# Designing a minibinder for a TerB family protein

The target is a TerB family tellurite resistance protein from Burkholderiales.

Target sequence: MRKYPQNSPQSAARIIALTIVADGDLGQPELALLDELEVHAQLGLEREALHEVFDNFCADLLSGNRLVRSGDCPVDDYTLVELLDEIDAPALRRQVLDLCVRVAEADDHVADGESAVLVAAVAHWGLQHQMLRAVEAL

Starting binder: HRRLRRLLLRNGLFRFTGTLPNGERVRVIGIVQYYEDEEGRRAEIFILFAPEYRELIERDEDFQRRAVRRALELFREQ

Predicted structure:
């Protein structure tokens, strides 16, 4: 997994990509959705630069054998923590979570992996106050 | 937070609307993670919403309870 500078737009973009990636890939419908939502602009990137980050990210996941098929999260726990740790500025963490929620809201074909990534980001970053949480016995 | 050993049995992500006291309809995302750990089988429910609604939703306990119940209802129908 390549490393980007701490709190870089590229680090943030990879978390957003995790919420929508399927089988280690971002297809044209997913890229079109992210373009429509102007995710690149909100991160301060050119659209083509964002797409390059996504291409590199998918390649790194495949070449590093980081993808997990049996879980709800598309990557193993170690990879997820590595990605989340590249972001420690509170404002950027909030912005990334907000973007992930907007992407999940806009995408009618939500993969189960979105839930795991959103929950992990909130828990790892200590942002539980920005969502409601309940636990119930069934 | 922690590396608790729990076995995720099933999850679901659902989009639905709730209504605030002022009549405004708010789209939210409900996530249900059904798991088994040392204490048994339980569901963890998360309600996610756009940041502009945070203050209103945090003040509205009835909205919160209805959202959690709706997420569980959708999960059981799945």
């Amino acid at each position: 997994m390549r490393k980007y500078p701490q709190n870089s737009p590229q680090s943030a973009a990879r978390i957003i990509a995790l919420t929508i990636v399927a089988d280690g890939d971002l297809g044209q419908p997913e890229l079109a959705l992210l373009d429509e939502l102007e995710v690149h602009a909100q991160l301060g990137l050119e659209r083509e630069a964002l797409h390059e980050v996504f291409d590199n990210f998918c390649a790194d996941l495949l070449s590093g054998n980081r993808l997990v098929r049996s879980g709800d999260c598309p990557v193993d726990d170690y990879t997820l923590v590595e990605l989340l740790d590249e972001i420690d500025a509170p404002a950027l963490r909030r912005q990334v979570l907000d973007l992930c929620v907007r992407v999940a809201e806009a995408d009618d074909h939500v993969a189960d992996g979105e839930s795991a990534v959103l929950v992990a980001a909130v828990a790892h970053w200590g942002l539980q106050h920005q969502m409601l949480r309940a636990v119930e016995a069934l | 937070h922690r590396r608790l050993r729990r076995l995720l049995l099933r999850n679901g992500l659902f989009r639905f609307t709730g209504t605030l006291p002022n009549g405004e309809r708010v789209r939210v995302i409900g996530i249900v993670q059904y798991y088994e750990d040392e204490e048994g089988r339980r569901a963890e429910i998360f309600i996610l919403f756009a940041p502009e609604y945070r203050e209103l939703i945090e003040r509205d306990e009835d909205f919160q309870r209805r959202a959690v119940r709706r997420a569980l209802e959708l999960f059981r129908e799945q």

All structures and binding effects here are computational predictions, with no experimental measurements behind them.

## The loop and central strands

Q: The starting binder is the first reference, or best design so far. What does mutating its loop residue Ala50 to Leu do?

A: Predicted affinity increases, making this the new reference. Alanine only grazed target Val101, whereas leucine rests against target Arg102, probably covering the nonpolar part of that side chain.

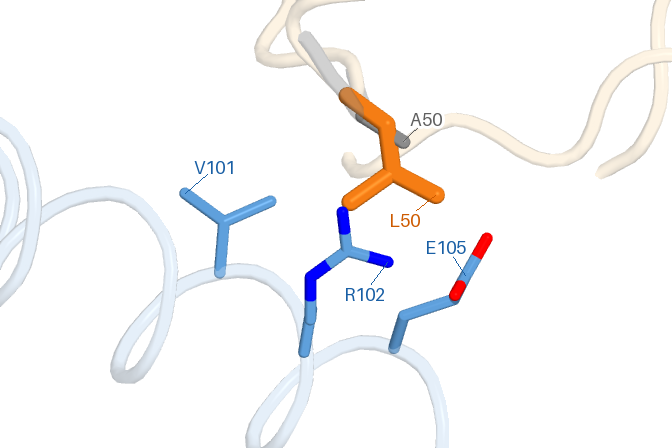
Ala50 to Leu near target Val101 and Arg102, with the old side chain gray, the new orange and target residues blue. Here and below, any dashes link polar atoms that lie close in one sampled model; the text counts only contacts that most of the models share.

Q: What follows from Phe46 to His, on the binder's third strand?

A: Predicted affinity decreases sharply, and the mutation is dropped. Phenylalanine lay against target Val119, Met131 and Arg133; the variant cannot be placed reliably. With its present neighbors, a smaller, more polar ring may leave this patch underfilled.

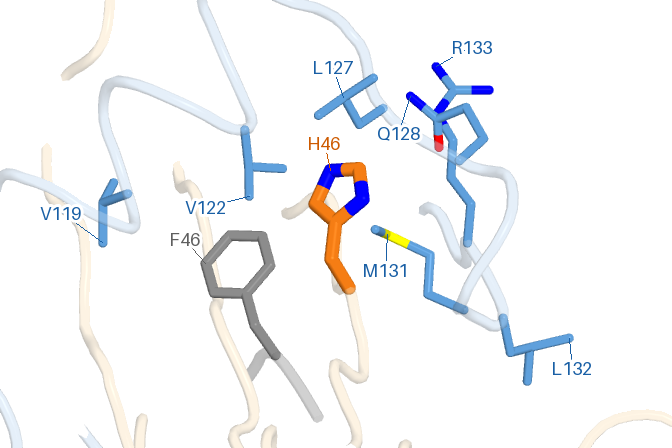
Phe46 to His near target Val119, Met131 and Arg133.

Q: How does Ile29 to Glu, on the binder's second strand, fare?

A: There is a large decrease in predicted affinity, so the reference stands. Isoleucine touched target Val101, Ala104 and Glu105. The variant's binding mode is uncertain, but a carboxylate would plausibly suit neither the nonpolar residues nor the acidic one.

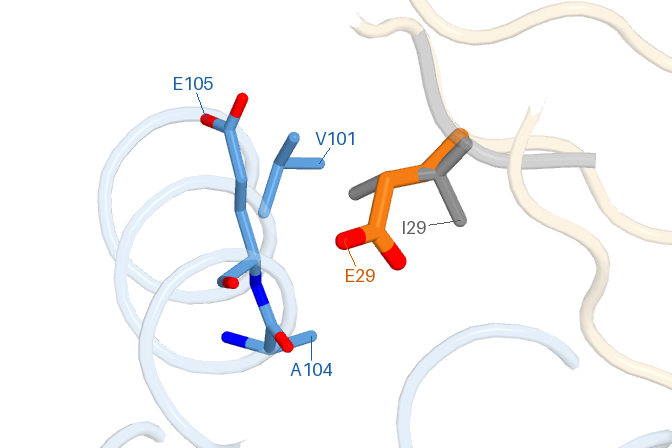
Ile29 to Glu near target Val101, Ala104 and Glu105.

## Around the target's acidic residues

Q: This step pairs binder mutations Arg2 to Ser and Arg27 to Lys. What happens?

A: Predicted affinity is essentially unchanged, and neither is kept. Loop position 2 makes no lasting target contact either way. On the second strand, Arg27 hydrogen-bonded to the backbone of target Glu105, which lysine only brushes, suggesting that bond is dispensable.

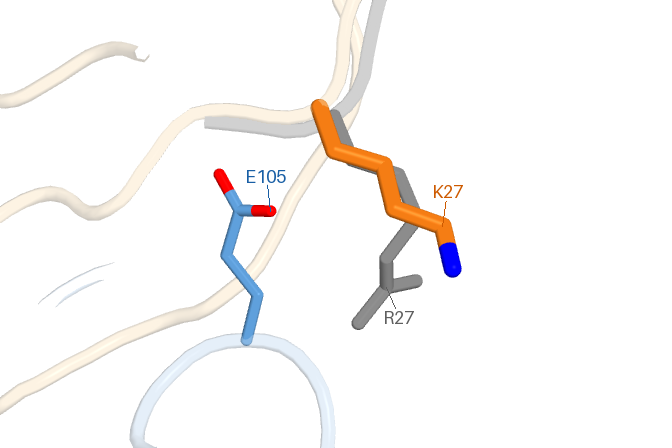
Arg27 to Lys beside target Glu105.

Q: What about Arg15 to Lys on the binder's first strand, with Ile45 to Pro on its third?

A: Predicted affinity holds about level; the reference stays. Lysine retains arginine's hydrogen bonds to the backbone of target Ala104 and Asp107 but loses the one to His109. Proline, lacking an amide hydrogen, gives up the backbone bond to target Ala134 yet still touches it. A new salt bridge from binder Arg27 to target Glu105 may compensate.

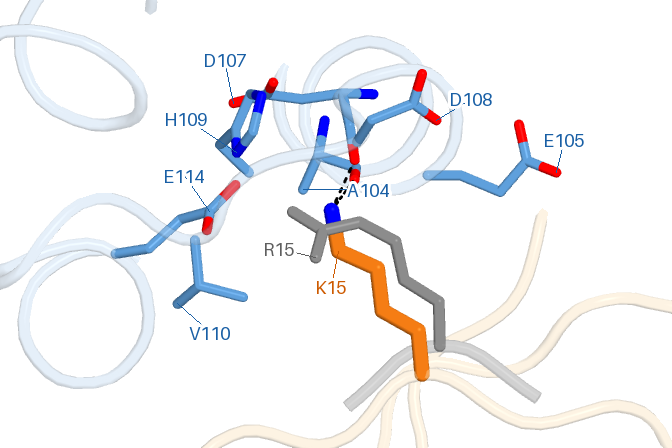
Arg15 to Lys near target Ala104, Asp107 and His109.

Q: What results when the binder takes Leu8 to Phe, Asn11 to Asp, Ile31 to Val and Arg54 to Pro?

A: Predicted affinity decreases steeply, and the set is discarded. No dependable complex emerges. Previously, these residues met target Asp72 (Leu8), Ser115 (Asn11), Ser115, Leu118 and Val119 (Ile31), and His129 (Arg54). Added negative charge near Asp72, reduced packing or proline in a helix could each contribute.

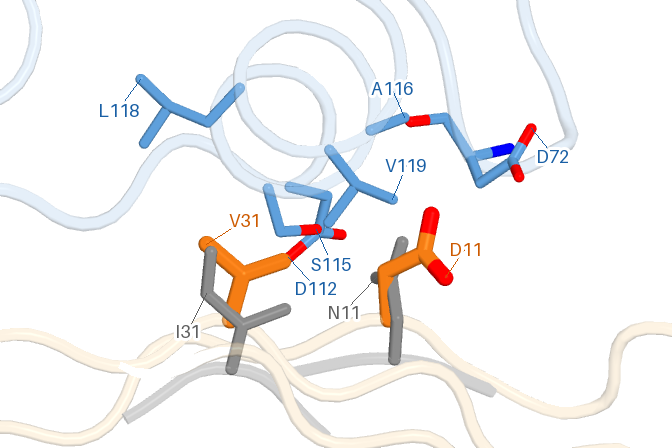
Ile31 to Val and Asn11 to Asp, overlaid on the earlier pose, near target Asp72, Ser115, Leu118 and Val119.

Q: How does the binder respond to Asn11 to Arg, Leu13 to Gln, Arg27 to Lys and Pro51 to Ala?

A: Predicted affinity increases, and all four enter the reference. On the first strand, Arg11 trades asparagine's hydrogen bond to target Ser115 for a salt bridge with Asp72. Gln13 hydrogen-bonds to target Glu114 and Ser115, where leucine only packed. Ala51's backbone bonds to target Asp98, which proline merely touched, while Lys27 again skims Glu105. The added polar pairings probably help, though no mutation can be credited alone.

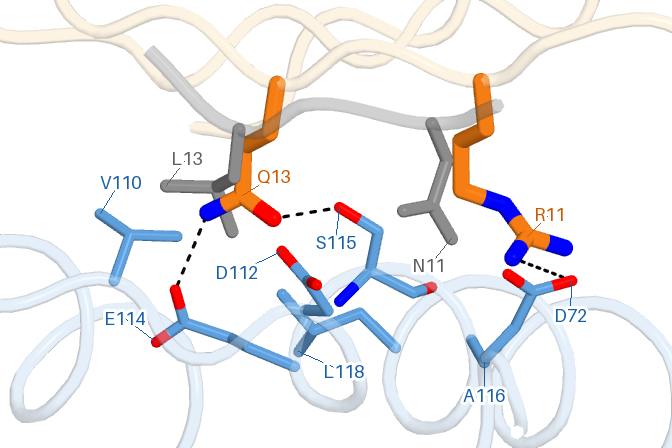
Leu13 to Gln and Asn11 to Arg near target Asp72, Glu114 and Ser115.

Q: What is the effect of Gln33 to Lys, on the binder's second strand?

A: A large decrease in predicted affinity rules it out. Glutamine lay against target Val119, whereas lysine finds no stable partner. Binder Arg15 also loses its salt bridge to target Glu114. The new charge may disturb its neighbors, but the contacts hardly explain so large an effect.

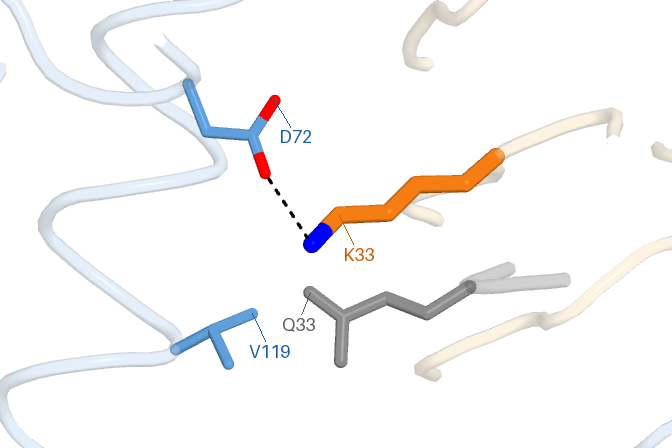
Gln33 to Lys near target Asp72 and Val119.

## The paired strands and their flanks

Q: What do binder mutations Arg15 to Asn, Ile45 to Gln, Leu48 to Met and Phe75 to Trp do together?

A: Predicted affinity decreases greatly, and none is kept. The variant has no trustworthy placement. Arg15 had bonded to target Ala104, Asp107 and Glu114, which shorter, neutral asparagine may struggle to match. Nonpolar contacts are also at stake: Ile45 with target Ala134, Leu48 with Val101, Leu118 and Met131, and Phe75 with Leu138.

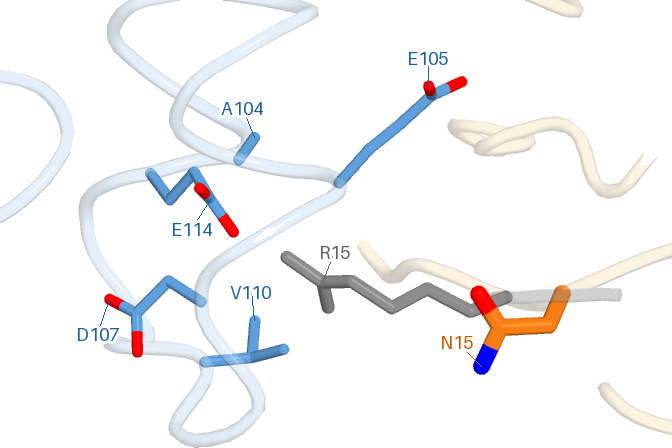
Arg15 to Asn, overlaid on the earlier pose, near target Ala104, Asp107 and Glu114.

Q: On the binder's third strand, how do Glu44 to Ile and Ile45 to Lys fare?

A: The pair decreases predicted affinity markedly and is set aside. Glu44 formed a salt bridge with target Arg133, and Ile45 lay against Ala134 and Glu136. The new arrangement is unresolved, but removing an acid and adding a base near Arg133 could be unfavorable.

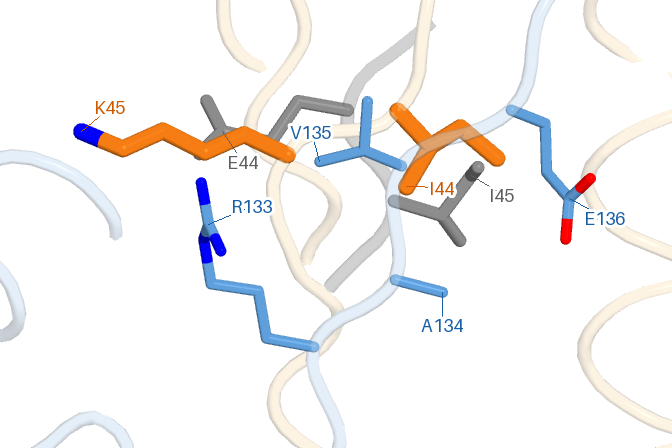
Ile45 to Lys and Glu44 to Ile, overlaid on the earlier pose, beside target Arg133 to Glu136.

## Along the target's helices

Q: What comes of binder mutations Arg11 to Glu and Leu50 to Met?

A: Predicted affinity decreases, leaving the reference in place. Glu11 hydrogen-bonds to target Ser115 but puts negative charge beside Asp72, arginine's former partner. Met50 retains leucine's contacts with target Val101 and Arg102 and adds Asp98, so charge reversal seems the likelier cause.

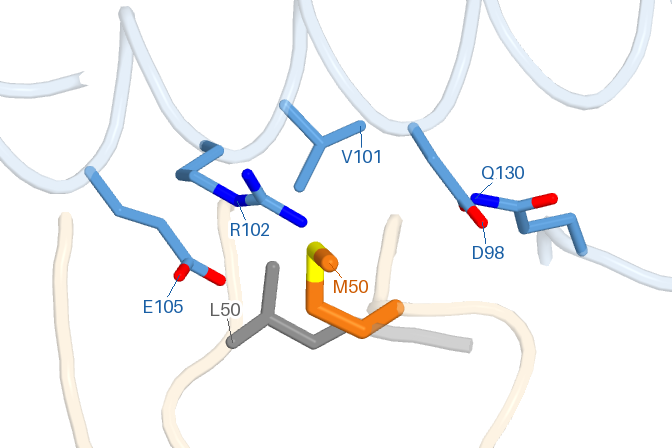
Leu50 to Met near target Asp98, Val101 and Arg102.

Q: What does Gln13 to Thr change for the binder?

A: It decreases predicted affinity, so glutamine stays. Threonine still hydrogen-bonds to target Ser115 but loses Val110 and Glu114. Glutamine's longer reach apparently matters.

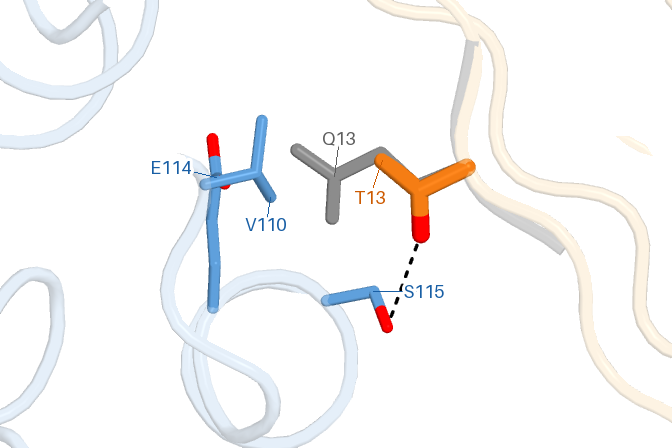
Gln13 to Thr near target Val110, Glu114 and Ser115.

Q: How do Ile29 to Asp and, in the binder's first helix, Glu58 to Gln turn out?

A: Predicted affinity decreases heavily, and both are rejected. The model cannot settle on a complex. Glu58 scarcely reached target His129, whereas Ile29 sat against Ala104 and Glu105. Given the earlier glutamate result, the acid at 29 is the main suspect.

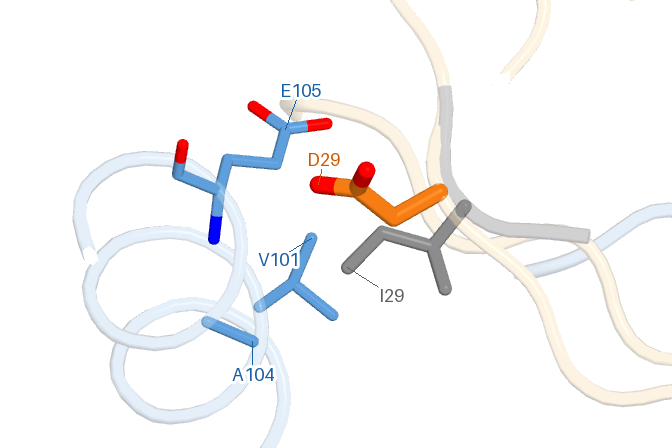
Ile29 to Asp, overlaid on the earlier pose, near target Val101, Ala104 and Glu105.

## The third strand and its neighbors

Q: What happens with binder mutations Arg11 to Gly, Leu48 to Ile, Phe49 to Val and Glu52 to Arg?

A: The decrease in predicted affinity is large, and the reference stands. Glycine forfeits the salt bridge to target Asp72. Ile48 keeps target Val101 and Met131 but loses Leu118, and position 49 shifts from Met131 to Leu132. Arg52 loses glutamate's faint contact with target Arg102. Several losses probably add up.

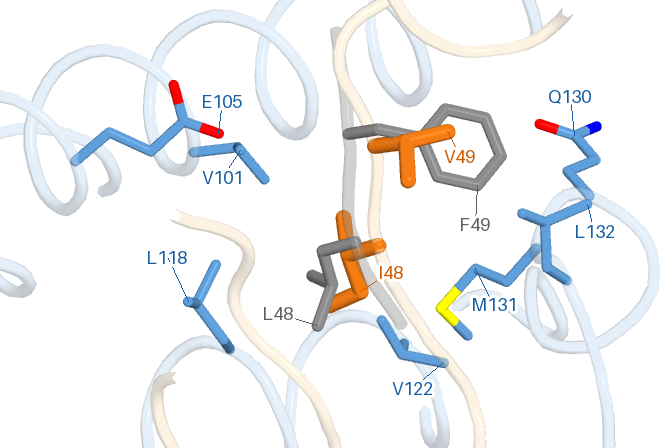
Leu48 to Ile and Phe49 to Val near target Val101, Leu118, Met131 and Leu132.

Q: What if the binder carries Arg11 to Asn, Ala43 to Arg, Glu44 to Asn and Ile45 to Pro?

A: Predicted affinity decreases sharply, so none carries forward. No convincing pose is found. Neutral asparagines cannot replace the salt bridges to target Asp72 and Arg133, and arginine may crowd target Leu138, which Ala43 touched. Pro45 was tolerated earlier, so it is unlikely to be the sole cause.

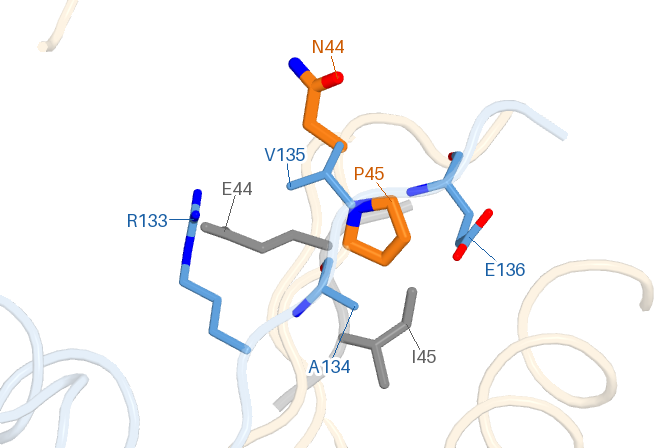
Ile45 to Pro and Glu44 to Asn, overlaid on the earlier pose, beside target Arg133 to Glu136.

Q: What do binder mutations Phe46 to His and Leu48 to Phe do together?

A: Predicted affinity increases, and the pair joins the reference. His46 keeps target Val119 and Arg133 but gives up Met131. Phe48 retains target Val101, Leu118 and Met131 and adds Val122, while binder Arg54 gains bonds to target Asp98 and Gln130. His46 fared poorly alone; the larger Phe48 may fill space it leaves, although the reference has also changed since then.

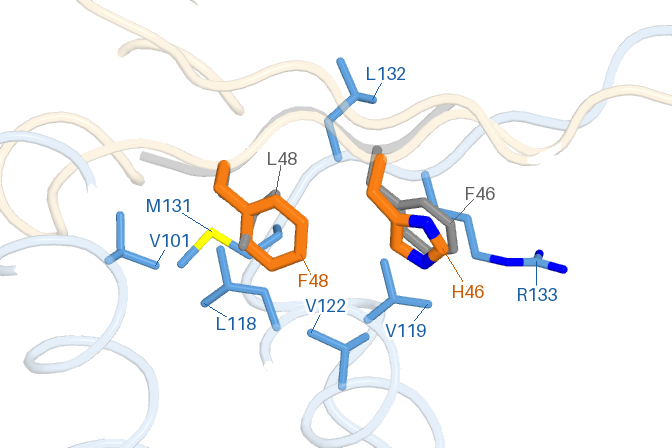
Leu48 to Phe and Phe46 to His near target Leu118, Val119, Val122 and Met131.

## What the target wants

That variant is the best overall, with a large increase in predicted affinity over the start and a confidently modelled interface.

Final binder: HRRLRRLLLRRGQFRFTGTLPNGERVKVIGIVQYYEDEEGRRAEIHIFFLAEYRELIERDEDFQRRAVRRALELFREQ

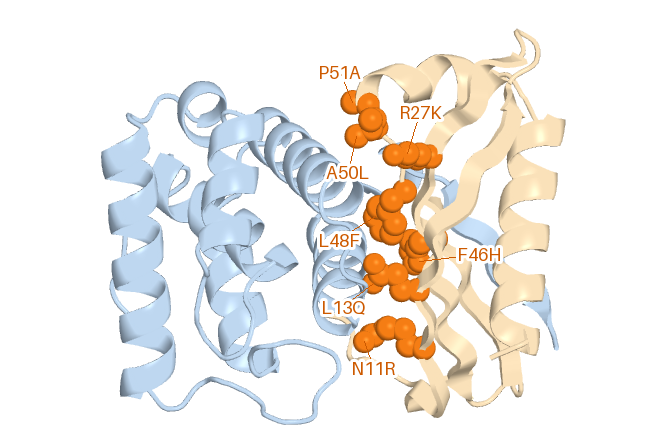
The final complex, with the target pale blue, the binder pale orange and side chains differing from the start as orange spheres.

The predictions favor a binder strand whose residues 43, 45 and 47 pair through the backbone with target Glu136, Ala134 and Leu132. Beside it, they favor nonpolar side chains on the target's helices: Ile29 on Ala104, Ile31 on Leu118 and Val119, Phe48 among Val101, Leu118, Val122 and Met131, and Leu50 on Val101 and Arg102.

Around this core, they favor complementary charges: binder Arg11 with target Asp72, Arg15 with Glu114, Glu44 with Arg133 and Arg54 with Asp98. Position 13 suits a long polar side chain that reaches target Glu114 and Ser115.

They weigh against acids at binder positions 29 and 11, lysine at 33, threonine at 13, and histidine at 46 without a supporting change, such as Phe48 appears to provide.